Scientist: The target is a bacterial DUF695 domain-containing protein, with this sequence: MIREFFLDKYVFIGLTNLNNGFDAPGIKYFSESDFDIVLSRVQQLGLGIYGIEPWQNGEYYCAVIYEEFTDDPKDPNWYIKVFEDFKKSGQELQYAASYFVPNEILAKDASN

The starting design is a helical minibinder of 70 residues: SAEEIREERYKLGREIMEEVVRERGGSLSEEEKEELIERQSEYLADNYPLAELSRGRAFGEEDVDEILRQ

A model of the two together, with the target as the first chain:
């Protein structure tokens, strides 16, 4: 199963994509509360986060990548810390991210 | 603007695809290489956030394989 189908099935299910046309339609953006759920699922499933990219009011805000913090995108400390910092800013942000799904997990899902 | 960000994603996607084709596209003609690069760069700009593409060649192996199959 390709990575995008895996994410839709296990990580994004039940959540609301906020991209109503402010960016290219293939990129998903989540509210702070939904992104909290996304990161919880990423951690529970043993996935990782390569980068976090909040937008604000339909405009790019910033991007942070795991290489600035750790050698391992699966280390939850890096993306939990970064997300906590964004939450503390008090700004209403819409979150896109780059996800790591280990090939072992993709292969296991495909065999089921 | 979102348009400027998409253009930046296209530029980054193009750098990625040029590297991928250089490494793994050896059987393709130059014309086939450019067509693949352009098509996949548009796909990347439409489907991958800047945070992912700014990592450059750091796609997972399966993502690269899928791109080349298209």
């Amino acid at each position: 199963m390709i990575r995008e189908f895996f994410l839709d099935k296990y990580v994004f299910i039940g959540l609301t994509n906020l991209n109503n046309g402010f960016d290219a339609p293939g990129i998903k953006y989540f509210s702070e509360s939904d992104f909290d759920i996304v990161l919880s699922r990423v951690q529970q499933l043993g996935l990782g986060i390569y980068g976090i990219e909040p937008w604000q009011n339909g405009e790019y805000y910033c991007a942070v990548i795991y290489e600035e913090f750790t050698d391992d995108p699966k280390d939850p400390n890096w993306y939990i810390k970064v997300f906590e910092d964004f939450k503390k800013s008090g700004q209403e942000l819409q979150y896109a991210a780059s996800y790591f799904v280990p090939n072992e997990i993709l292969a296991k899902d495909a065999s089921n | 603007s979102a348009e400027e960000i998409r253009e930046e994603r296209y530029k980054l996607g193009r750098e990625i695809m040029e590297e991928v084709v250089r490494e793994r596209g050896g059987s393709l003609s130059e014309e086939e290489k450019e067509e693949l690069i352009e098509r996949q760069s548009e796909y990347l700009a439409d489907n991958y956030p800047l945070a992912e593409l700014s990592r450059g060649r750091a796609f997972g192996e399966e993502d690269v394989d899928e791109i080349l199959r298209q």

Where does it sit on the target?

Colleague: It lies across target strands that carry Tyr50, Gly51, Glu53, Trp55 and Ser98. Around them are the loop from Asp23 to Ile27, another loop bearing Tyr60 and Ile65, and a helix with Arg3. All structures and binding outcomes here are computed predictions, with no measurements behind them.

Scientist: Each variant is made from the best design so far, the incumbent, and compared with it. Does the binder mutation p.Leu50Asp leave predicted binding increased, decreased or unchanged?

Colleague: Decreased, by a lot. Leu50, in the binder's third helix, rests against target Tyr60 and makes a backbone hydrogen bond to target Glu53. With aspartate there is no reliable model of the complex. A likely reason is that it removes a hydrophobic contact while bringing a negative charge close to that glutamate.

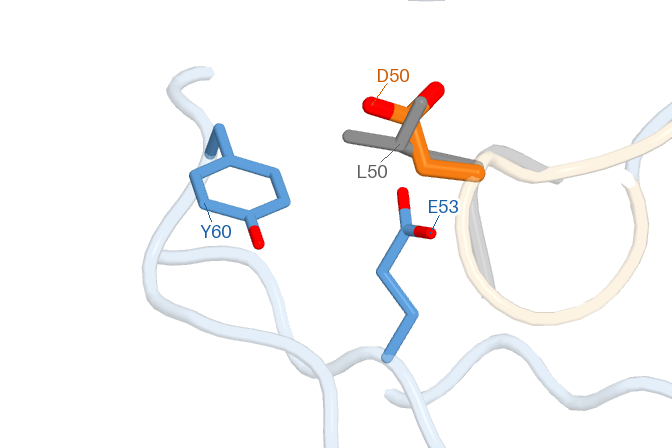
The p.Leu50Asp mutation beside target Glu53 and Tyr60, with the old side chain gray, the new one orange and target residues blue. Each close-up shows one of several predicted models, with close polar atoms joined by dashes; the text goes by what most predictions agree on, which may be fewer bonds.

Scientist: Is p.Ala51Arg predicted to strengthen or weaken binding?

Colleague: Predicted to weaken it. Binder Ala51, also in the third helix, sits against target Gly51 and makes a backbone hydrogen bond to Glu53. Arginine keeps the bond but trades the Gly51 contact for target Ala63 and Ile65. A long, charged side chain probably suits this largely nonpolar patch poorly.

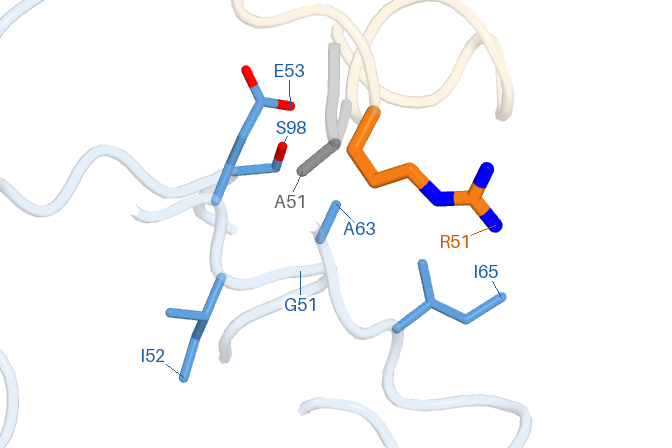
The p.Ala51Arg mutation with target Gly51, Glu53, Ala63 and Ile65.

Scientist: Is p.Ile5Glu tolerated without loss of predicted affinity?

Colleague: No, predicted affinity falls sharply. Ile5, in the binder's first helix, lies against the target's Trp55 and Tyr60. The glutamate variant cannot be placed with confidence, so its contacts are unknown. I infer that these aromatic rings favor a hydrophobic partner over a carboxylate, which is costly to take out of water.

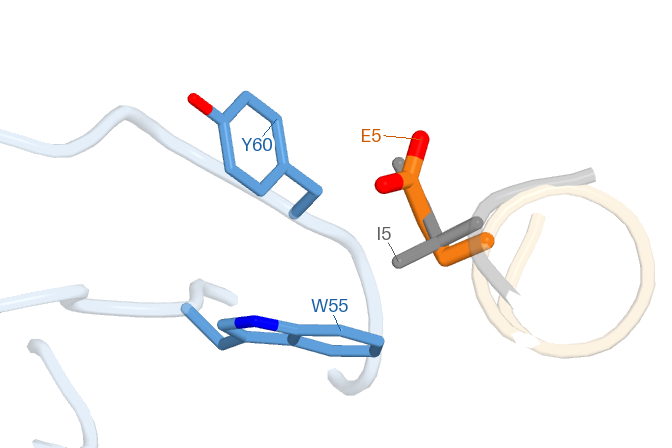
The p.Ile5Glu mutation with target Trp55 and Tyr60.

Scientist: Is the design expected to bind worse than the incumbent after p.Arg55Val?

Colleague: Yes, it is expected to bind far worse. From the binder's third helix, Arg55 leans on target Tyr50 and Ile65 and forms a salt bridge with target Glu67. No dependable binding arrangement emerges for valine. It may be too short to reach that surface, and its branching near the backbone is less favorable in a helix.

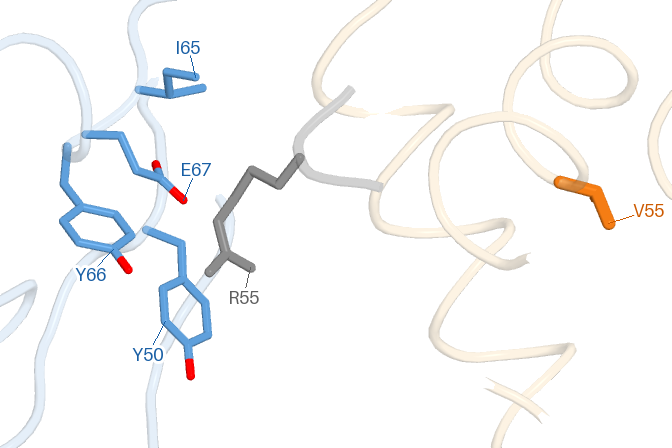
The p.Arg55Val variant laid onto the earlier design's pose, with target Tyr50, Ile65, Tyr66 and Glu67.

Scientist: How would you classify predicted binding after p.Ala51Ile: increased, decreased or unchanged?

Colleague: Increased, and this variant replaces the starting design as incumbent. Isoleucine retains alanine's contact with target Gly51 and the backbone bond to Glu53, and adds packing against target Glu53, Ile65, Ala97 and Ser98. Elsewhere, binder Tyr48 now meets target Glu4, and binder Pro49 meets target Ile27 and Ala96. A branched hydrophobic group seems to fill space that alanine leaves open, without arginine's length or charge.

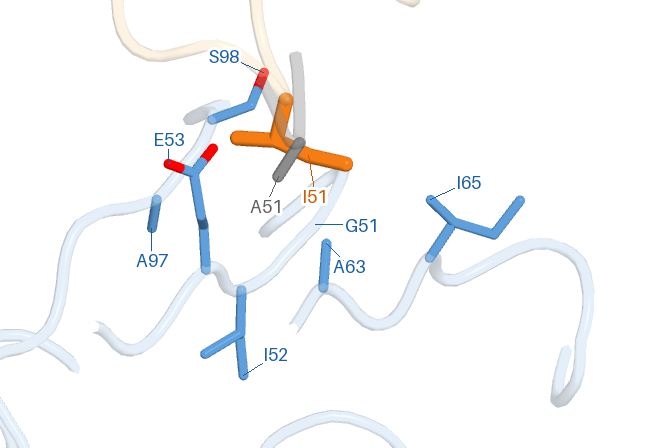
The p.Ala51Ile mutation with target Gly51, Glu53, Ile65, Ala97 and Ser98.

Scientist: Should we expect p.Ile5Val to strengthen or weaken binding?

Colleague: Neither; predicted binding stays about the same, and the incumbent keeps Ile5. Valine is one carbon smaller, yet touches the same target rings, Trp55 and Tyr60. Set beside the glutamate result, this suggests that hydrophobic character matters more here than exact size.

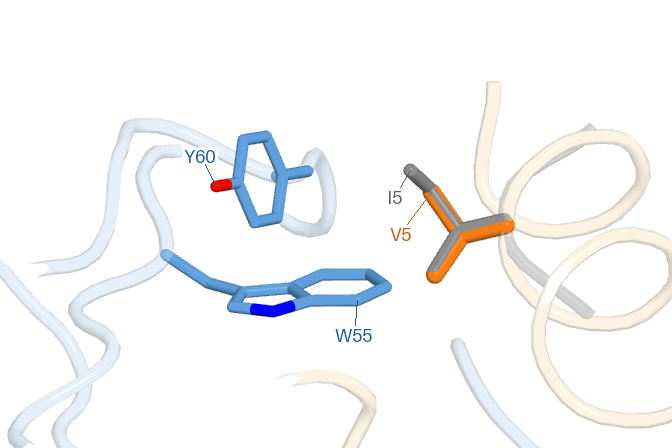
The p.Ile5Val mutation with target Trp55 and Tyr60.

Scientist: Can the binder take p.Arg9Met without losing modelled affinity?

Colleague: No, the modelled loss is large. Arg9, in the binder's first helix, forms a salt bridge with target Asp23 and lies against target Ile27. The methionine variant yields no trustworthy complex. Methionine is long and flexible but neutral, so losing the charge pair is a plausible cause.

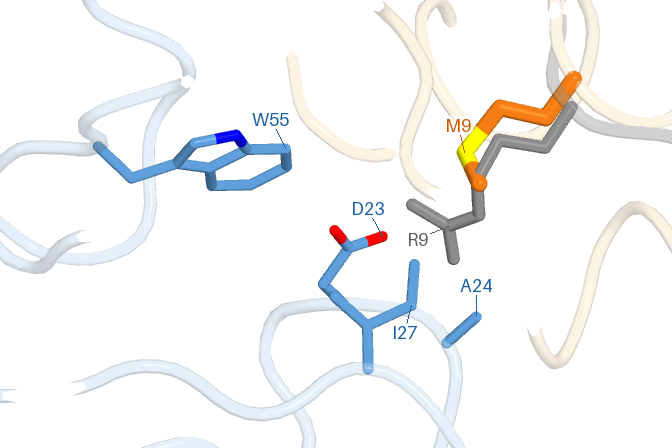
The p.Arg9Met mutation with target Asp23, Ala24, Ile27 and Trp55.

Scientist: Does p.Arg55Trp make a worse predicted binder than the incumbent?

Colleague: No, it is predicted to bind about the same, so Arg55 stays. In the incumbent, that arginine contacts target Tyr50 and Tyr66 and pairs with Glu67, whereas tryptophan rests on target Ile65. Binder Arg57 picks up the Tyr50 contact and the Glu67 salt bridge, and binder Ala2 gains a backbone hydrogen bond to target Glu59. Binder Tyr48 and Pro49 lose target Glu4 and Ala96, respectively. Tryptophan's bulk and the help from Arg57 may explain why it is tolerated when valine, in the starting design, is not.

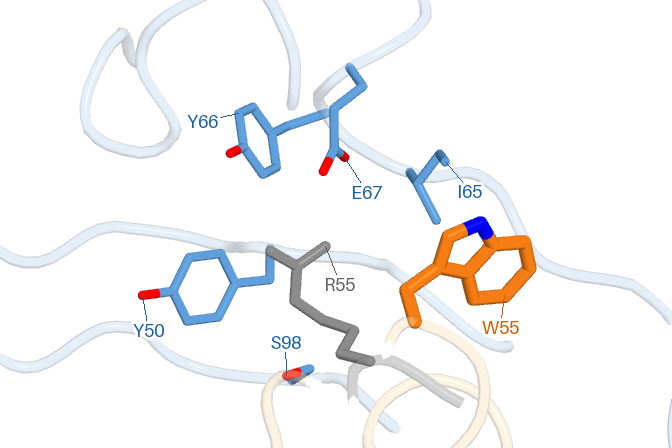
The p.Arg55Trp mutation with target Tyr50, Ile65, Tyr66 and Glu67.

Scientist: With p.Leu50Ala, is computed binding increased, decreased or unchanged?

Colleague: Decreased. Alanine preserves leucine's backbone bond to target Glu53 but no longer reaches Tyr60, and binder Arg55 also loses its contact with target Tyr50. The leucine side chain thus appears to contribute in its own right. The penalty is milder than with aspartate, perhaps because alanine adds no charge.

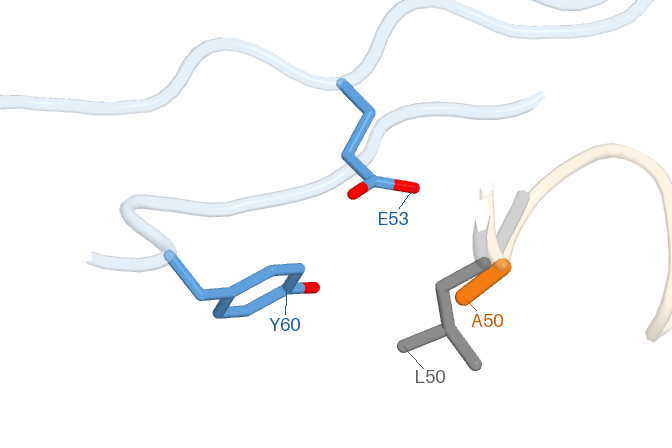
The p.Leu50Ala mutation with target Glu53 and Tyr60.

Scientist: Is the p.Ile67Gln variant predicted to bind more strongly or more weakly?

Colleague: Neither; the prediction is about level, and the mutation is not carried forward. Ile67, in the binder's fourth helix, only grazes target Met1, and glutamine makes no consistent contact with the target. There seems to be little to lose at this peripheral position.

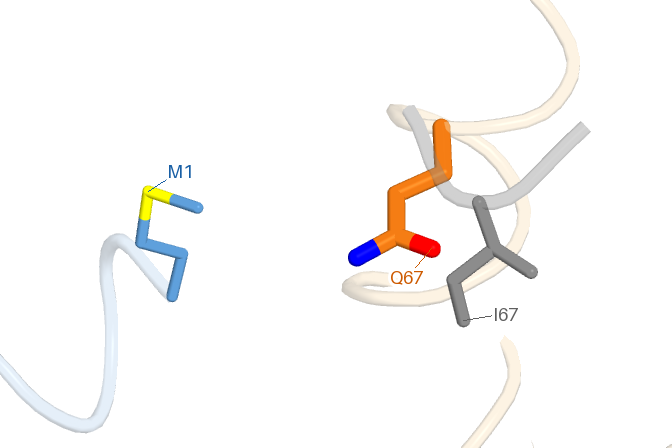
The p.Ile67Gln mutation with target Met1.

Scientist: Is p.Ile51Val tolerated with no drop in predicted affinity?

Colleague: Yes, and predicted affinity even improves, making this the incumbent. Valine keeps the packing against target Gly51 and Glu53 and the backbone bond, gives up target Ile65, Ala97 and Ser98, and gains Ala63. Binder Glu62 now lies against target Tyr50 and hydrogen bonds to it, and binder Ala2 gains a backbone bond to target Glu59, while binder Arg55 loses its salt bridge to target Glu67. The smaller branched group may fill the spot while letting the rest of the binder settle better.

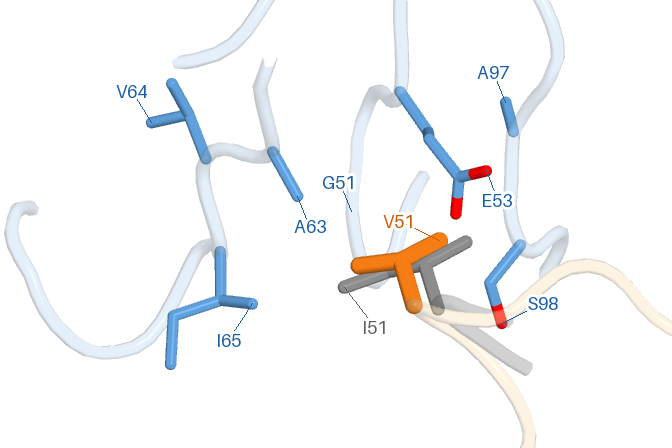
The p.Ile51Val mutation with target Gly51, Glu53, Ala63, Ile65, Ala97 and Ser98.

Scientist: After p.Arg9Lys, is the design a worse binder than the incumbent in the predictions?

Colleague: Yes, it is predicted to be much worse. Lysine still forms the salt bridge with target Asp23, but lacks arginine's contact with Ile27, and binder Asp46 no longer rests on target Ala24. Positive charge alone therefore looks insufficient. Arginine's reach and flat guanidinium group probably help it fit this target loop.

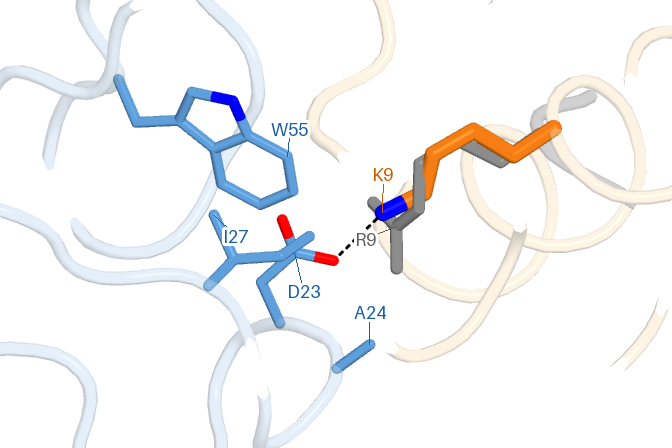
The p.Arg9Lys mutation with target Asp23, Ala24, Ile27 and Trp55.

Scientist: Classify predicted binding after p.Glu62Asp as increased, decreased or unchanged.

Colleague: Essentially unchanged, so Glu62 is retained. This glutamate in the binder's fourth helix touches and hydrogen bonds to target Tyr50, while the shorter aspartate has no lasting target contact. That interaction appears dispensable, possibly because water can satisfy the same groups.

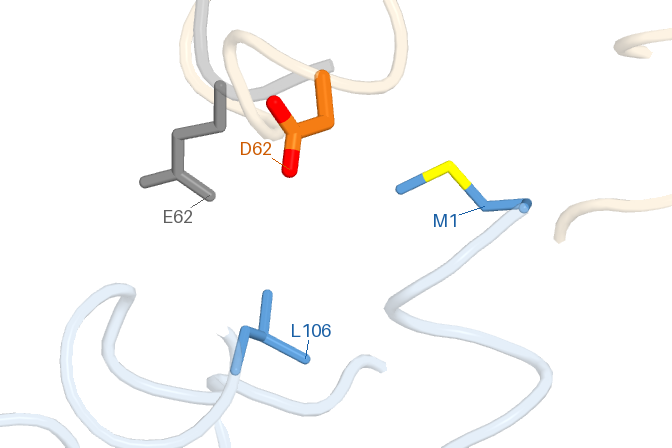
The p.Glu62Asp mutation, with the old binder laid onto the new pose and target Met1 and Leu106 drawn.

Scientist: Does the prediction for p.Pro49Ser point to stronger or weaker binding?

Colleague: It points to far weaker binding. Pro49, in the binder loop just before the third helix, sits against target Ile27. Serine merely brushes target Ile27, Glu53, Ala96 and Ala97. Binder Arg55 regains its salt bridge with target Glu67, while binder Glu62 loses its hold on target Tyr50. Proline's ring may supply both a nonpolar contact and a backbone restraint that serine lacks.

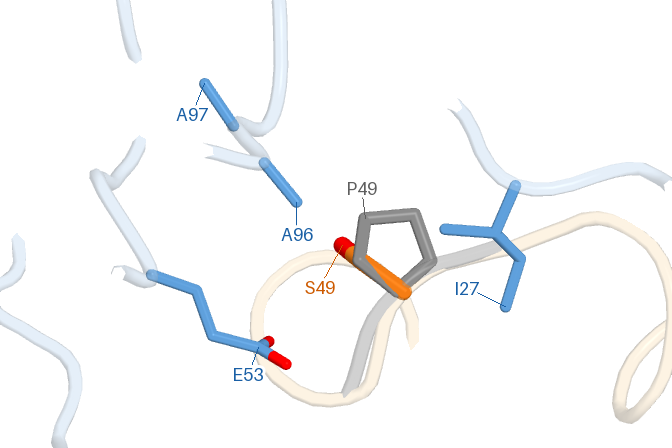
The p.Pro49Ser mutation with target Ile27, Glu53, Ala96 and Ala97.

Scientist: Is p.Pro49Tyr accommodated without loss of computed affinity?

Colleague: No, computed affinity drops steeply. Proline contacts target Ile27, but the tyrosine variant's placement is too uncertain to assign contacts. Its large ring may not fit, or the binder loop may depend on proline for its shape.

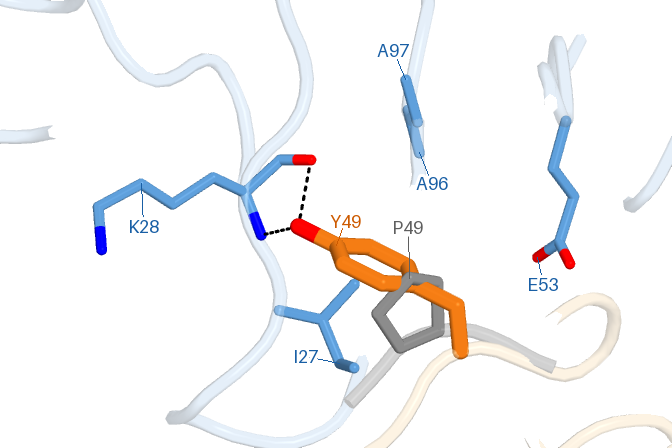
The p.Pro49Tyr mutation with target Ile27, Lys28, Glu53, Ala96 and Ala97.

Scientist: Is p.Pro49Met expected to leave the binder worse than the incumbent?

Colleague: Yes, expected binding is far worse. Methionine exchanges proline's Ile27 contact for target Glu53, Ala96 and Ala97, and binder Arg55 gains target Ile65. However, binder Leu50 and Val51 lose their packing against target Tyr60 and Glu53, respectively, and binder Ala2 loses its bond to target Glu59. With polar, aromatic and flexible hydrophobic replacements all faring badly, proline's particular geometry is probably what counts.

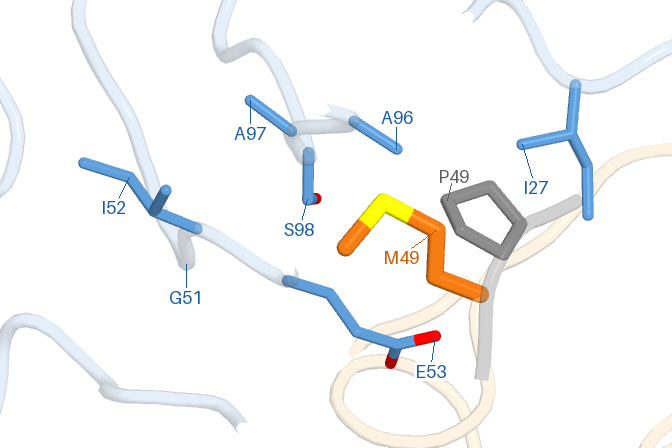
The p.Pro49Met mutation with target Ile27, Glu53, Ala96 and Ala97.

Scientist: For p.Asp63Asn, is modelled binding increased, decreased or unchanged?

Colleague: Increased, and the variant becomes the incumbent. Asp63, in the binder's fourth helix, forms a salt bridge with target Arg3 in the starting design, but only skims it once Val51 is in place. Asparagine's contact is just as marginal. The mutation removes a negative charge with little change in size, but the contacts do not explain the gain.

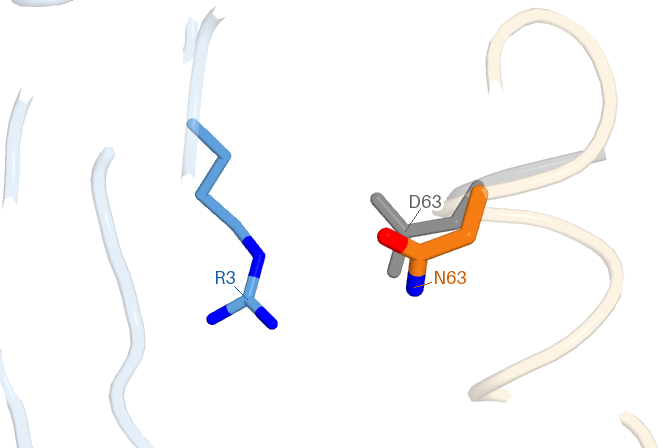
The p.Asp63Asn mutation with target Arg3.

Scientist: On this incumbent, is p.Arg9Met predicted to strengthen or weaken binding?

Colleague: Predicted to weaken it greatly. Arginine's salt bridge with target Asp23 and packing against Ile27 give way to glancing contacts with Asp23, Ala24 and Ile27. Binder Asp46 also loses target Ala24. Having Val51 and Asn63 in the binder evidently does not make up for the missing arginine.

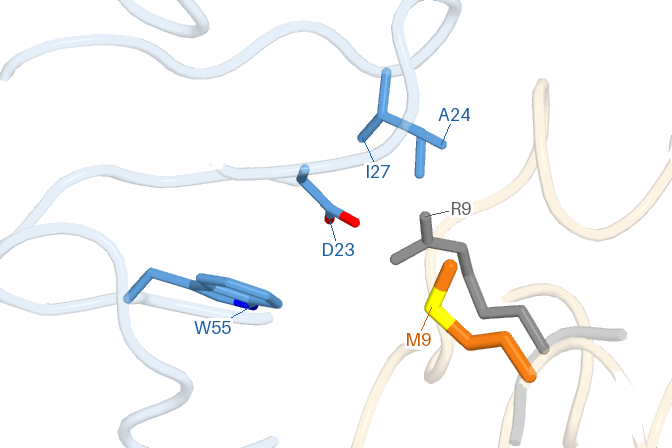
The p.Arg9Met mutation beside target Asp23, Ala24, Ile27 and Trp55.

Scientist: Is p.Arg9Val tolerated without a cost in predicted affinity?

Colleague: No, the predicted cost is large. Where arginine engages target Asp23 and Ile27, valine makes no persistent target contact, presumably because it is short and uncharged. Binder Asp46 loses target Ala24 here too, as with lysine and methionine, which suggests that Arg9 helps seat the binder's second helix against this loop.

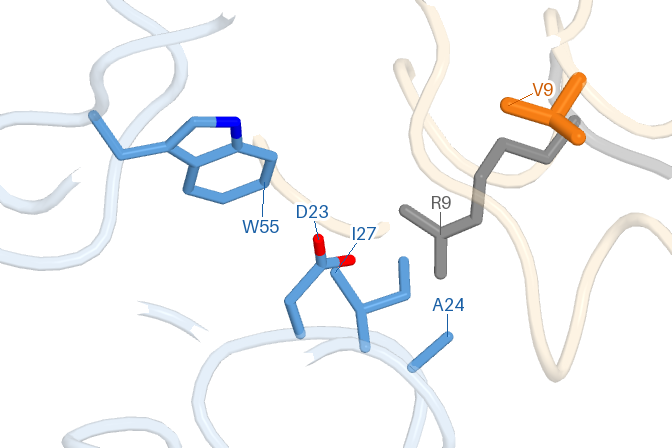
The p.Arg9Val mutation with target Asp23, Ala24, Ile27 and Trp55.

Scientist: Which design ranks best overall?

Colleague: The one carrying p.Ala51Val/p.Asp63Asn relative to the start. It is predicted to bind far better than the starting design, and its interface is modelled with confidence. Its sequence is: SAEEIREERYKLGREIMEEVVRERGGSLSEEEKEELIERQSEYLADNYPLVELSRGRAFGEENVDEILRQ

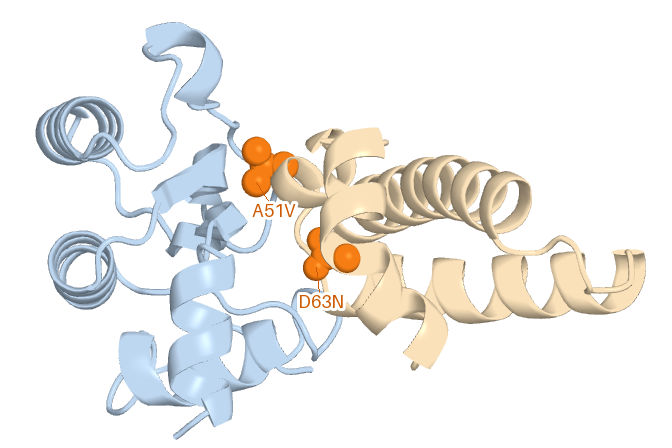
The whole final complex, with the target pale blue, the binder pale orange and the side chains that differ from the start as orange spheres.

Scientist: What does this target want from a binder?

Colleague: At the target loop bearing Asp23 and Ile27, the predictions strongly favor binder Arg9, which combines a salt bridge with packing, and the rigid Pro49. At the target's aromatic patch, they favor hydrophobic side chains: isoleucine or valine at binder position 5 against Trp55 and Tyr60, and leucine at 50 against Tyr60. Over target Gly51, they favor a compact, branched hydrophobic residue at binder position 51, with valine ahead of isoleucine and isoleucine ahead of alanine. Binder positions 50 and 51 also make backbone hydrogen bonds to target Glu53.

Binder position 55 accepts a large side chain, either arginine or tryptophan, and asparagine is preferred to aspartate at 63 for reasons that remain unclear. Positions 62 and 67 tolerate the mutations tried. The final model also pairs binder Ala2 with target Trp55 and Glu59, binder Asp46 with target Ala24 and Gly26, binder Glu52 with target Arg3 and Ser98, and binder Glu66 with target Met1, though no variant mutates those residues.

The predictions argue against acidic residues at binder positions 5 and 50, alanine at 50, arginine at 51 and valine at 55. They also disfavor every replacement tried for Pro49 and Arg9, even a lysine that keeps arginine's salt bridge.